# Editing a minibinder against an NlpC/P60 domain-containing protein

The target is an NlpC/P60 domain-containing protein from a Deltaproteobacteria bacterium.

Target sequence: MSSIGCCLFYGCAPVQPLTAPSARTKPDAAFVDPADFHKIRALLYQQVEVWKGVPYRLGGLSKKGIDCSGFVYMTYLNQFNIRLPRSTYQQSQIGDHVFQHDLSAGDLVFFRIGYSTRHVGIYLENGLFAHASKSRGVMVSRLQDAYWSKRYWKAKRIKIDRL

Starting binder sequence: QEYERELRRLRNEARELPREYRYLERRRRRRARERGRPPDYYDEDDRQAFRQFYADVEDFYRQLNRFAAYYSADGAAARAARAQ

Predicted structure:
């Protein structure tokens, strides 16, 4: 073991240097113009109608049960032909940061539920977001509700190319 | 107000990150004991959890930089011009 590599690796930091997750949005990104925001919102509501009430299941990715990052994954795949990372943590590291007051349809909204537990949903409009709720399955919730506003973590925008 | 909401969110995240680190360290030490390993042992699951934590820290610093740029004197001037 080289003396340089060992010293840096084992100093006061017990973990490896940060490596960006292999989070990916599919290439061939299409331009999104203002008229496309209405189309994006319409497609998201269509997805909600198809999946509404599907129960929550950790690791699930089907109508038998789906988890929060699974619903985001299926929504982006089905509606935008964009393959996102499967896990909530990987999804939280992709895209551009969005201030809460700048949220628009399709933005990912993330929440801290516990020390190591994260939750994700997809912003629709007017403070509404779609997600797979642990207690109620796939539904629409409000950011302004006390439970969600207290747990709000951050938001990310995925470039949605040509629809 | 939007500034105060964003500042509160960033303050909350700054408070939560050290708590998350301490949780991950306790979890790692517990897992080492359960496996009969030394207290400085790390397995691949531990390394992945800390990689994710450090990614959250890096992202938090990017959020701070964006917040500072948006609410700086230059950002305030740009917002005032847009309100015109």
């Amino acid at each position: 073991m080289s003396s340089i590599g060992c010293c840096l690796f084992y100093g006061c930091a017990p973990v490896q240097p940060l490596t960006a997750p292999s989070a990916r949005t599919k290439p061939d990104a299409a331009f999104v113009d203002p008229a496309d925001f209405h189309k994006i919102r319409a497609l998201l509501y269509q997805q909600v109608e198809v999946w509404k009430g599907v129960p929550y299941r950790l690791g699930g990715l089907s109508k038998k049960g789906i988890d929060c990052s699974g619903f985001v994954y299926m929504t982006y795949l089905n509606q935008f032909n964009i393959r996102l990372p499967r896990s909530t943590y990987q999804q939280s590291q992709i895209g551009d940061h969005v201030f809460q007051h700048d949220l628009s349809a399709g933005d990912l909204v993330f929440f801290r539920i516990g020390y190591s537990t994260r939750h994700v949903g997809i912003y629709l409009e007017n403070g509404l977001f779609a997600h797979a709720s642990k207690s109620r399955g796939v539904m629409v919730s409000r950011l302004q509700d006390a439970y969600w506003s207290k747990r709000y973590w951050k938001a990310k925008r995925i470039k949605i190319d040509r629809l | 107000q939007e500034y105060e909401r964003e500042l509160r969110r960033l303050r909350n995240e700054a408070r939560e990150l050290p708590r998350e680190y301490r949780y991950l360290e306790r979890r790692r030490r517990r897992r080492a004991r359960e496996r009969g390993r030394p207290p400085d042992y790390y397995d691949e699951d531990d390394r992945q959890a800390f990689r994710q934590f450090y990614a959250d820290v890096e992202d938090f610093y990017r959020q701070l930089n964006r917040f500072a740029a948006y609410y700086s004197a230059d950002g305030a001037a740009a917002r005032a011009a847009r309100a015109q």

All structures and binding effects here are computed estimates that still await experimental testing.

1. Do the binder edits Glu20Lys and Gln63Ala leave predicted binding increased, decreased or unchanged? Greatly decreased. In the starting design, Glu20 on helix 1 forms salt bridges with target Arg112 and Arg118, while Gln63 on helix 2 rests against target His97. The mutant cannot be placed reliably. A lysine facing two arginines plausibly brings repulsion, though the alanine may also contribute.

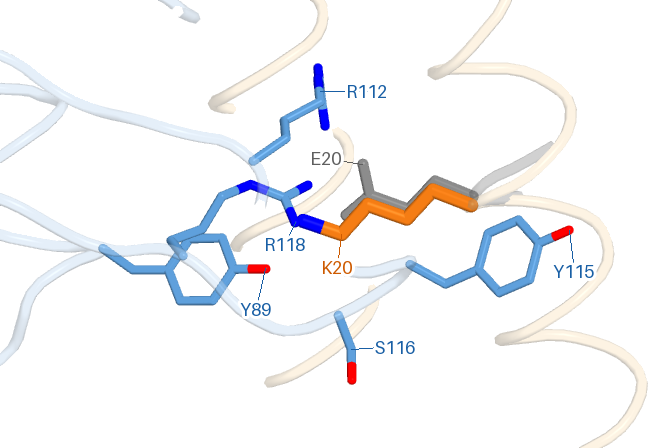
Glu20Lys is overlaid on the earlier pose, with the old side chain gray, the new one orange, and target residues including Arg112 and Arg118 blue. In every panel, a dashed line is a polar contact in that particular model; the text follows the consensus of the predictions, so the two can differ.

2. How does predicted affinity change with Glu6Leu and Glu20Gln? It falls steeply below that of the starting design, and no dependable pose emerges. Glu6, on helix 1, lies against target Phe99 and hydrogen-bonds to the backbone of target Gln100. Leucine's side chain cannot make that bond, and neutral glutamine cannot replace Glu20's salt bridges, so either loss could matter.

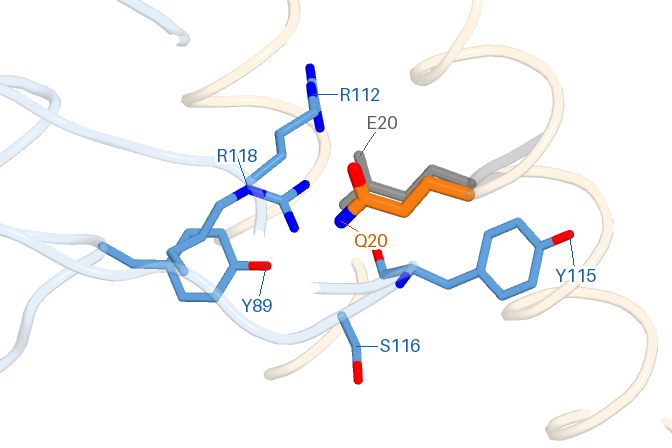
Glu20Gln is shown on the earlier pose near target Arg112, Tyr115 and Arg118.

3. Do Phe50Leu and Ala55Gly help, hurt or make no difference? They help in the prediction, and this mutant becomes the best design so far. Both sit on helix 2. Position 50 has no lasting target contact before or after, while position 55 goes from grazing target Gln93 to grazing Tyr89 as well. The binder shifts, so smaller side chains may let it settle differently.

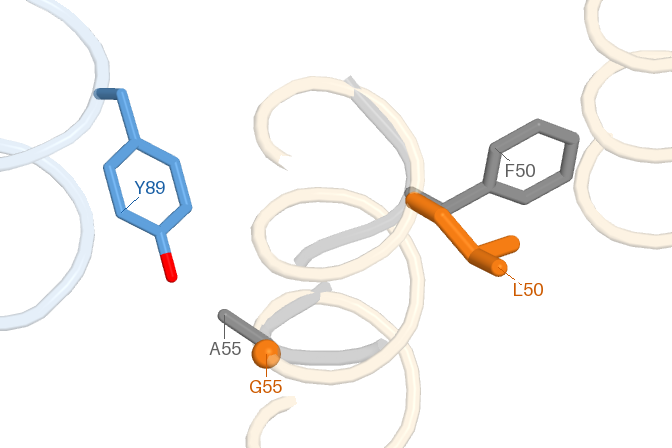
Ala55Gly and Phe50Leu appear with target Tyr89, the earlier binder overlaid on the mutant's pose.

4. Could you say whether Gln52Phe with Tyr54Val is favourable for binding? No, it is predicted to be unfavourable. On helix 2, position 52 meets target Tyr89 as either glutamine or phenylalanine, so the ring gains no new partner. Neither residue at 54 steadily touches the target in these poses. The contacts leave the decline unexplained.

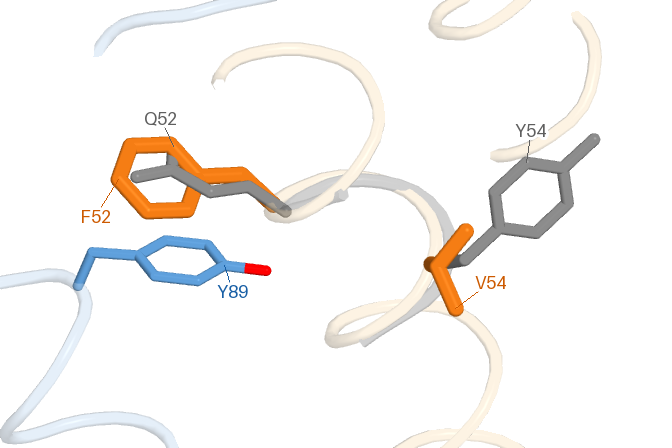
Gln52Phe and Tyr54Val are shown with target Tyr89.

5. Is modelled binding stronger, weaker or unchanged with Arg19Phe and Tyr54Glu? Weaker. On helix 1, Phe19 leans on target Tyr115, which the arginine only brushed, and position 54 still has no steady partner. As the pose moves, binder Asp59 gains packing against target Lys154, but binder Glu16 loses its packing against target Arg112. A closer local contact need not improve the whole interface.

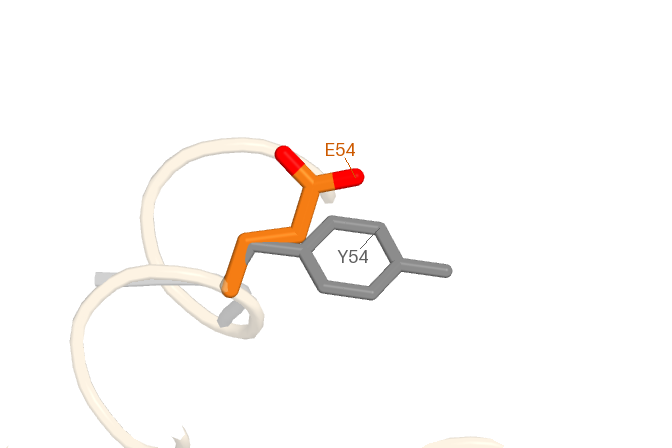
Tyr54Glu is shown, with no target residue near enough to draw.

6. What happens to predicted affinity with Glu20Asp, Tyr54Ile, Arg62Phe and Arg66Glu? It drops sharply, leaving no trustworthy pose. Positions 54 and 62 had no steady partners, but Arg66 on helix 2 touched target His97 and hydrogen-bonded to its backbone. Aspartate at 20 keeps the charge yet may be too short for target Arg112 and Arg118. Reversing the charge at 66 is another possible cause.

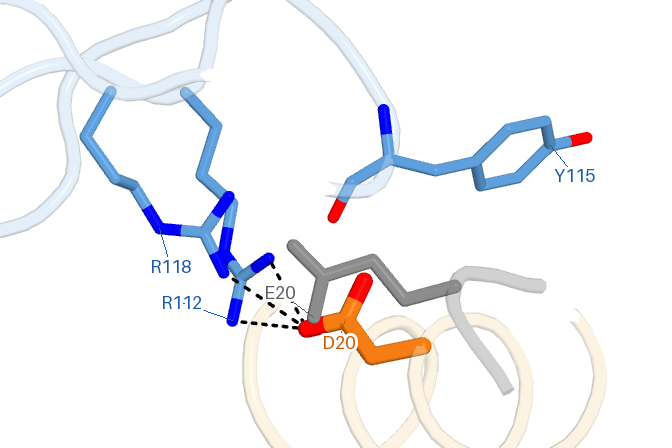
Glu20Asp is shown with target Arg112, Tyr115 and Arg118.

7. How would you rate Gln52Glu with Arg66His: helpful, harmful or neutral? Helpful, by prediction, and both edits carry forward. Glu52 keeps the contact with target Tyr89. His66 gives up the backbone hydrogen bond but lies against both His97 and Phe99 of the target, perhaps because its ring suits that aromatic patch. The pose shifts and binder Glu16 stops packing against target Arg112. Neither edit can take sole credit.

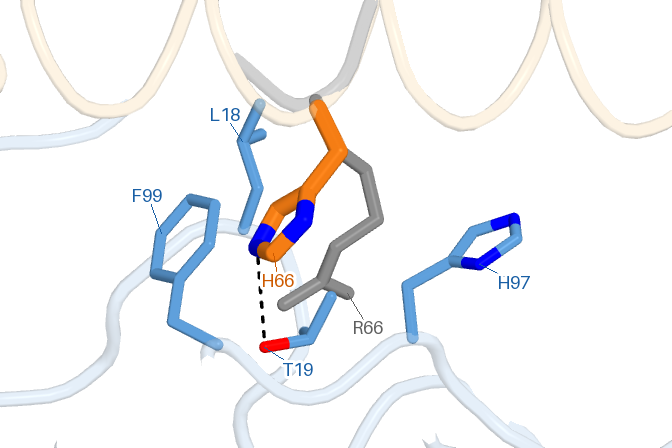
Arg66His is shown with target Leu18, Thr19, His97 and Phe99.

8. Would you call Glu20Pro with Asp56Ala a favourable change? No, it is computed to be highly unfavourable, and the binder's placement becomes uncertain. Asp56, on helix 2, engaged the target through a hydrogen bond to Gln93, a salt bridge to Arg118 and packing against Trp153. Alanine cannot supply those polar contacts, while proline removes Glu20's charge and may distort helix 1.

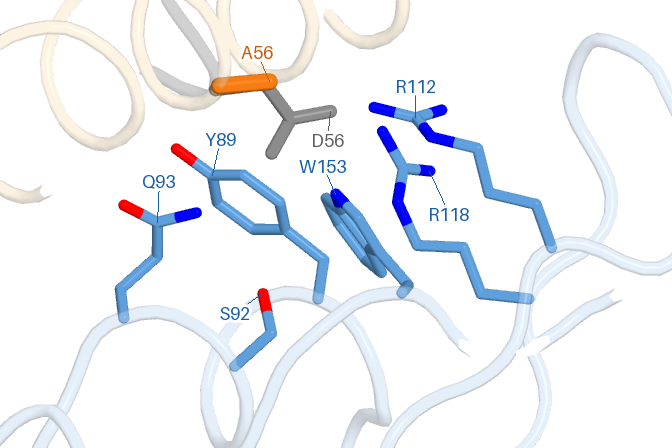
Asp56Ala is overlaid on the earlier pose near target Gln93, Arg112, Arg118 and Trp153.

9. Do Arg27Thr and Asp59Tyr raise predicted binding, lower it or leave it alone? They lower it greatly, with no reliable pose. Arg27 on helix 1 had no steady target contact, whereas Asp59 on helix 2 formed salt bridges with target Lys154 and Lys156. Putting a bulky, neutral ring in that acid's place seems the likelier cause.

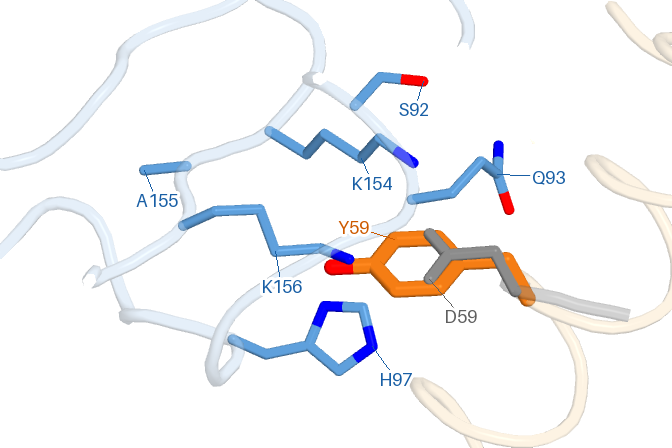
Asp59Tyr is overlaid on the earlier pose near target His97, Lys154 and Lys156.

10. Where does predicted affinity go with Glu16Leu and Glu52Gln? It holds roughly steady, and neither edit is kept. Position 16, on helix 1, trades a glancing contact with target Tyr115 for one with Arg112, and Gln52 still meets target Tyr89. In the shifted pose, binder Glu13 loses its packing against target Trp153. The charge at 52 appears dispensable here, unless the leucine compensates.

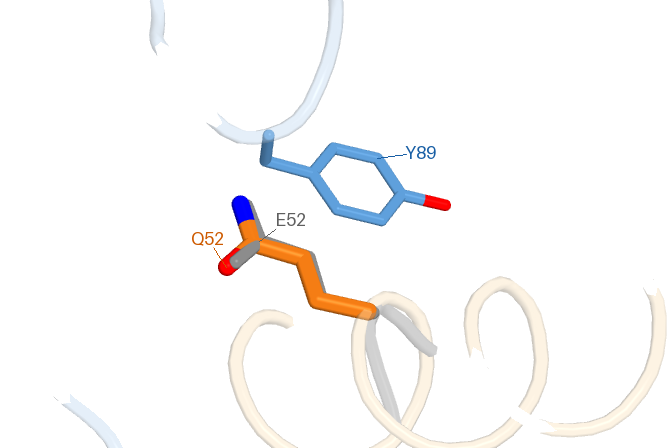
Glu52Gln is shown beside target Tyr89.

11. Will Glu52Asp with Ala78Leu help, hurt or prove neutral? The pair hurts predicted binding. Asp52 still touches target Tyr89, and position 78 on helix 3 has no lasting target contact either way. The pose moves, possibly to accommodate the shorter acid, but the contacts offer no clear explanation.

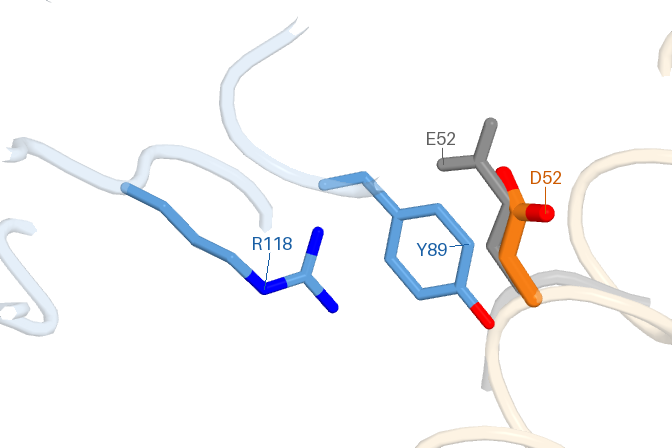
Glu52Asp is shown with target Tyr89 and Arg118.

12. Are Glu6Gln, Leu17Phe, Gln63Asp and Phe67Ile favourable together? No, the prediction is strongly unfavourable and gives no convincing pose. Glu6 lay against target Phe99, and Gln63 against target His97 and Lys154. Leu17 and Phe67 only skimmed target Arg112 and Phe99, respectively. Changing shape and charge across two helices could disturb several contacts, so no single edit can be blamed.

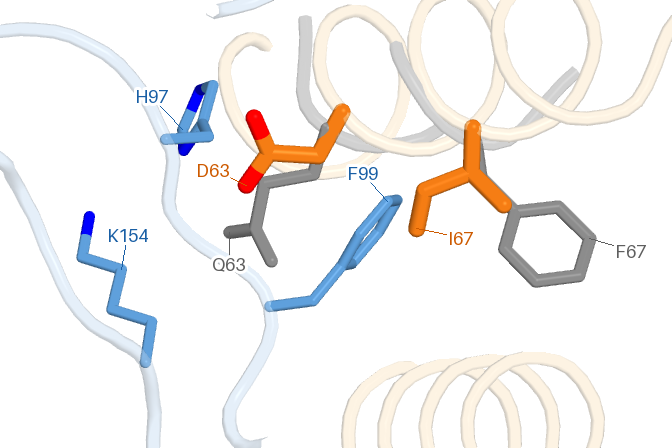
Gln63Asp and Phe67Ile are overlaid on the earlier pose near target His97, Phe99 and Lys154.

13. With His66Glu and Asp74Met, is computed binding increased, decreased or unchanged? Decreased. His66 nestled against target His97 and Phe99, whereas Glu66 merely brushes His97. Position 74 on helix 3 has no steady partner in either form. Although the pose shifts and binder Glu6 gains a hydrogen bond to target His97, the lost ring packing probably matters more.

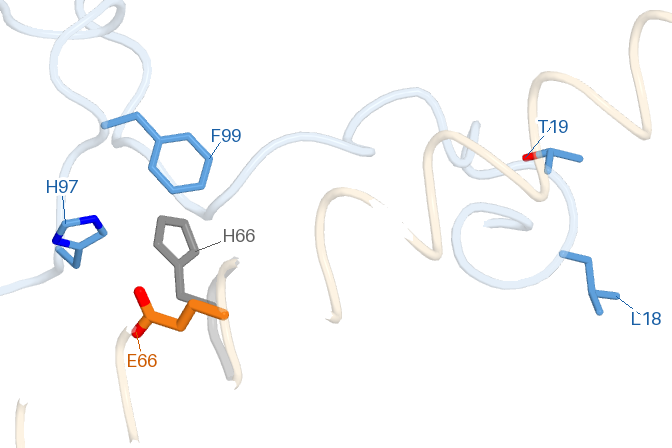
His66Glu is shown with target Leu18, Thr19, His97 and Phe99.

14. How does predicted affinity respond to Asp59Ala and Phe67Val? It falls a long way, and the complex cannot be modelled with confidence. Alanine cannot pair with target Lys154 and Lys156, while valine shrinks a residue that only grazed target Phe99. This echoes mutant 9 in pointing to Asp59, although both mutants carry a second edit.

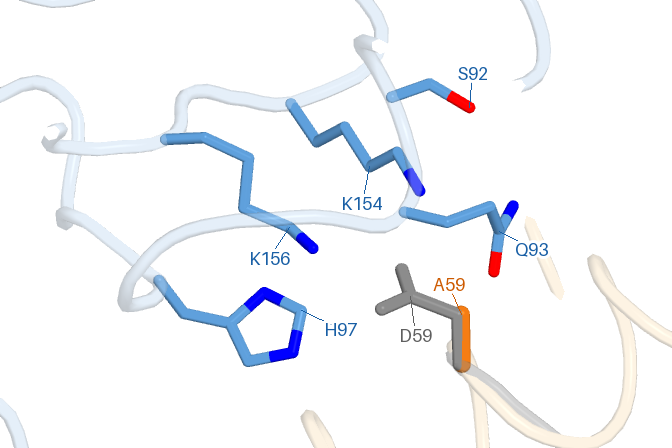
Asp59Ala is overlaid on the earlier pose near target His97, Lys154 and Lys156.

15. Are Glu2Asp, Asn12Arg, Arg19Leu and Asp43Ser helpful, harmful or neutral? They are predicted to help, and all four enter the best design so far. On helix 1, Arg12 hydrogen-bonds to the backbone of target Tyr152, where the shorter asparagine made no steady contact. Asp2 and Leu19 preserve contacts with target His101 and Tyr115, respectively, and loop position 43 remains unengaged. The pose adjusts, and binder Glu52 gains a salt bridge to target Arg118. Either new bond could contribute.

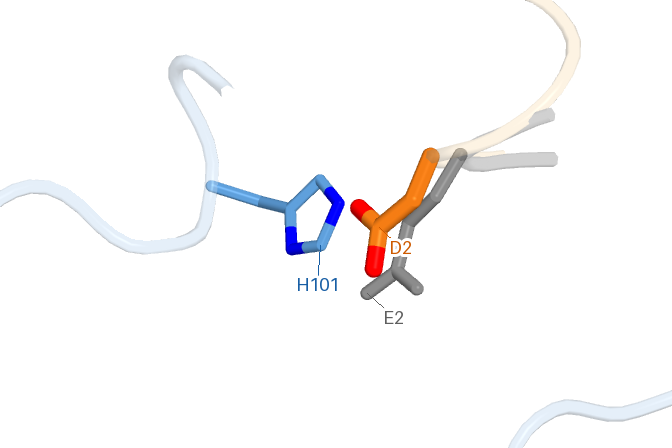
Glu2Asp is shown beside target His101.

16. Could you say whether Arg12Asn with Gly55Ala favours binding? No, the pair is predicted to be unfavourable. Asn12 loses the bond to target Tyr152. Ala55 presses against target Tyr89, which glycine scarcely reached, but the binder moves and its Glu52 loses the salt bridge to target Arg118. Reach at 12, smallness at 55, or both may matter.

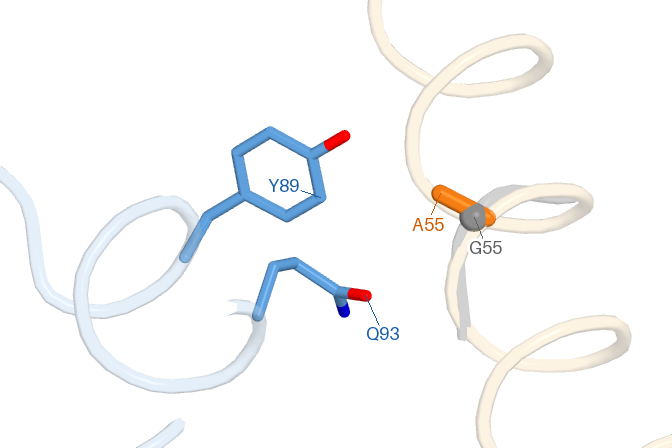
Gly55Ala is shown with target Tyr89 and Gln93.

The best design overall is mutant 15, which also carries the edits of mutants 3 and 7. It is predicted to be far better than the starting design, and its interface is modelled with confidence.

Final binder sequence: QDYERELRRLRREARELPLEYRYLERRRRRRARERGRPPDYYSEDDRQALREFYGDVEDFYRQLNHFAAYYSADGAAARAARAQ

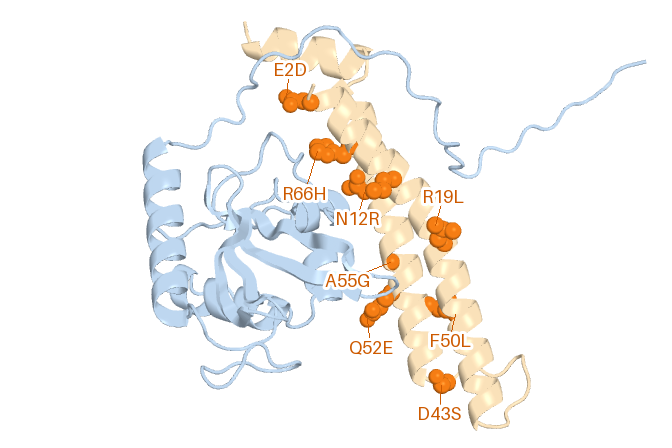
The final complex shows the target in pale blue and the binder in pale orange, with side chains that differ from the start as orange spheres.

So what does this target want from a binder? The predictions favour acids facing its basic residues: Glu20 at target Arg112, Asp56 at Arg112 and Arg118, and Asp59 at Lys154 and Lys156. Binder Glu52 also meets target Tyr89 and Arg118, though the case for its charge is weaker.

Around these charges, the predictions favour side chains that can cover the target's rings: binder Leu19 and Tyr23 on Tyr115, His66 on His97 and Phe99, and Tyr70 on Phe99. Long polar side chains on helix 1 add hydrogen bonds, from Glu6, Arg9 and Arg12 to the target backbone at Gln100, Trp153 and Tyr152, respectively, and from Glu13 to target Trp153. Glycine at binder position 55 may leave useful room.

The predictions argue against replacing the binder's acids at 20, 56 and 59, even with aspartate at 20, and against glutamate at 66 or adding aromatic bulk merely because a target ring is nearby. Since every mutant combines edits, each of these preferences remains an inference.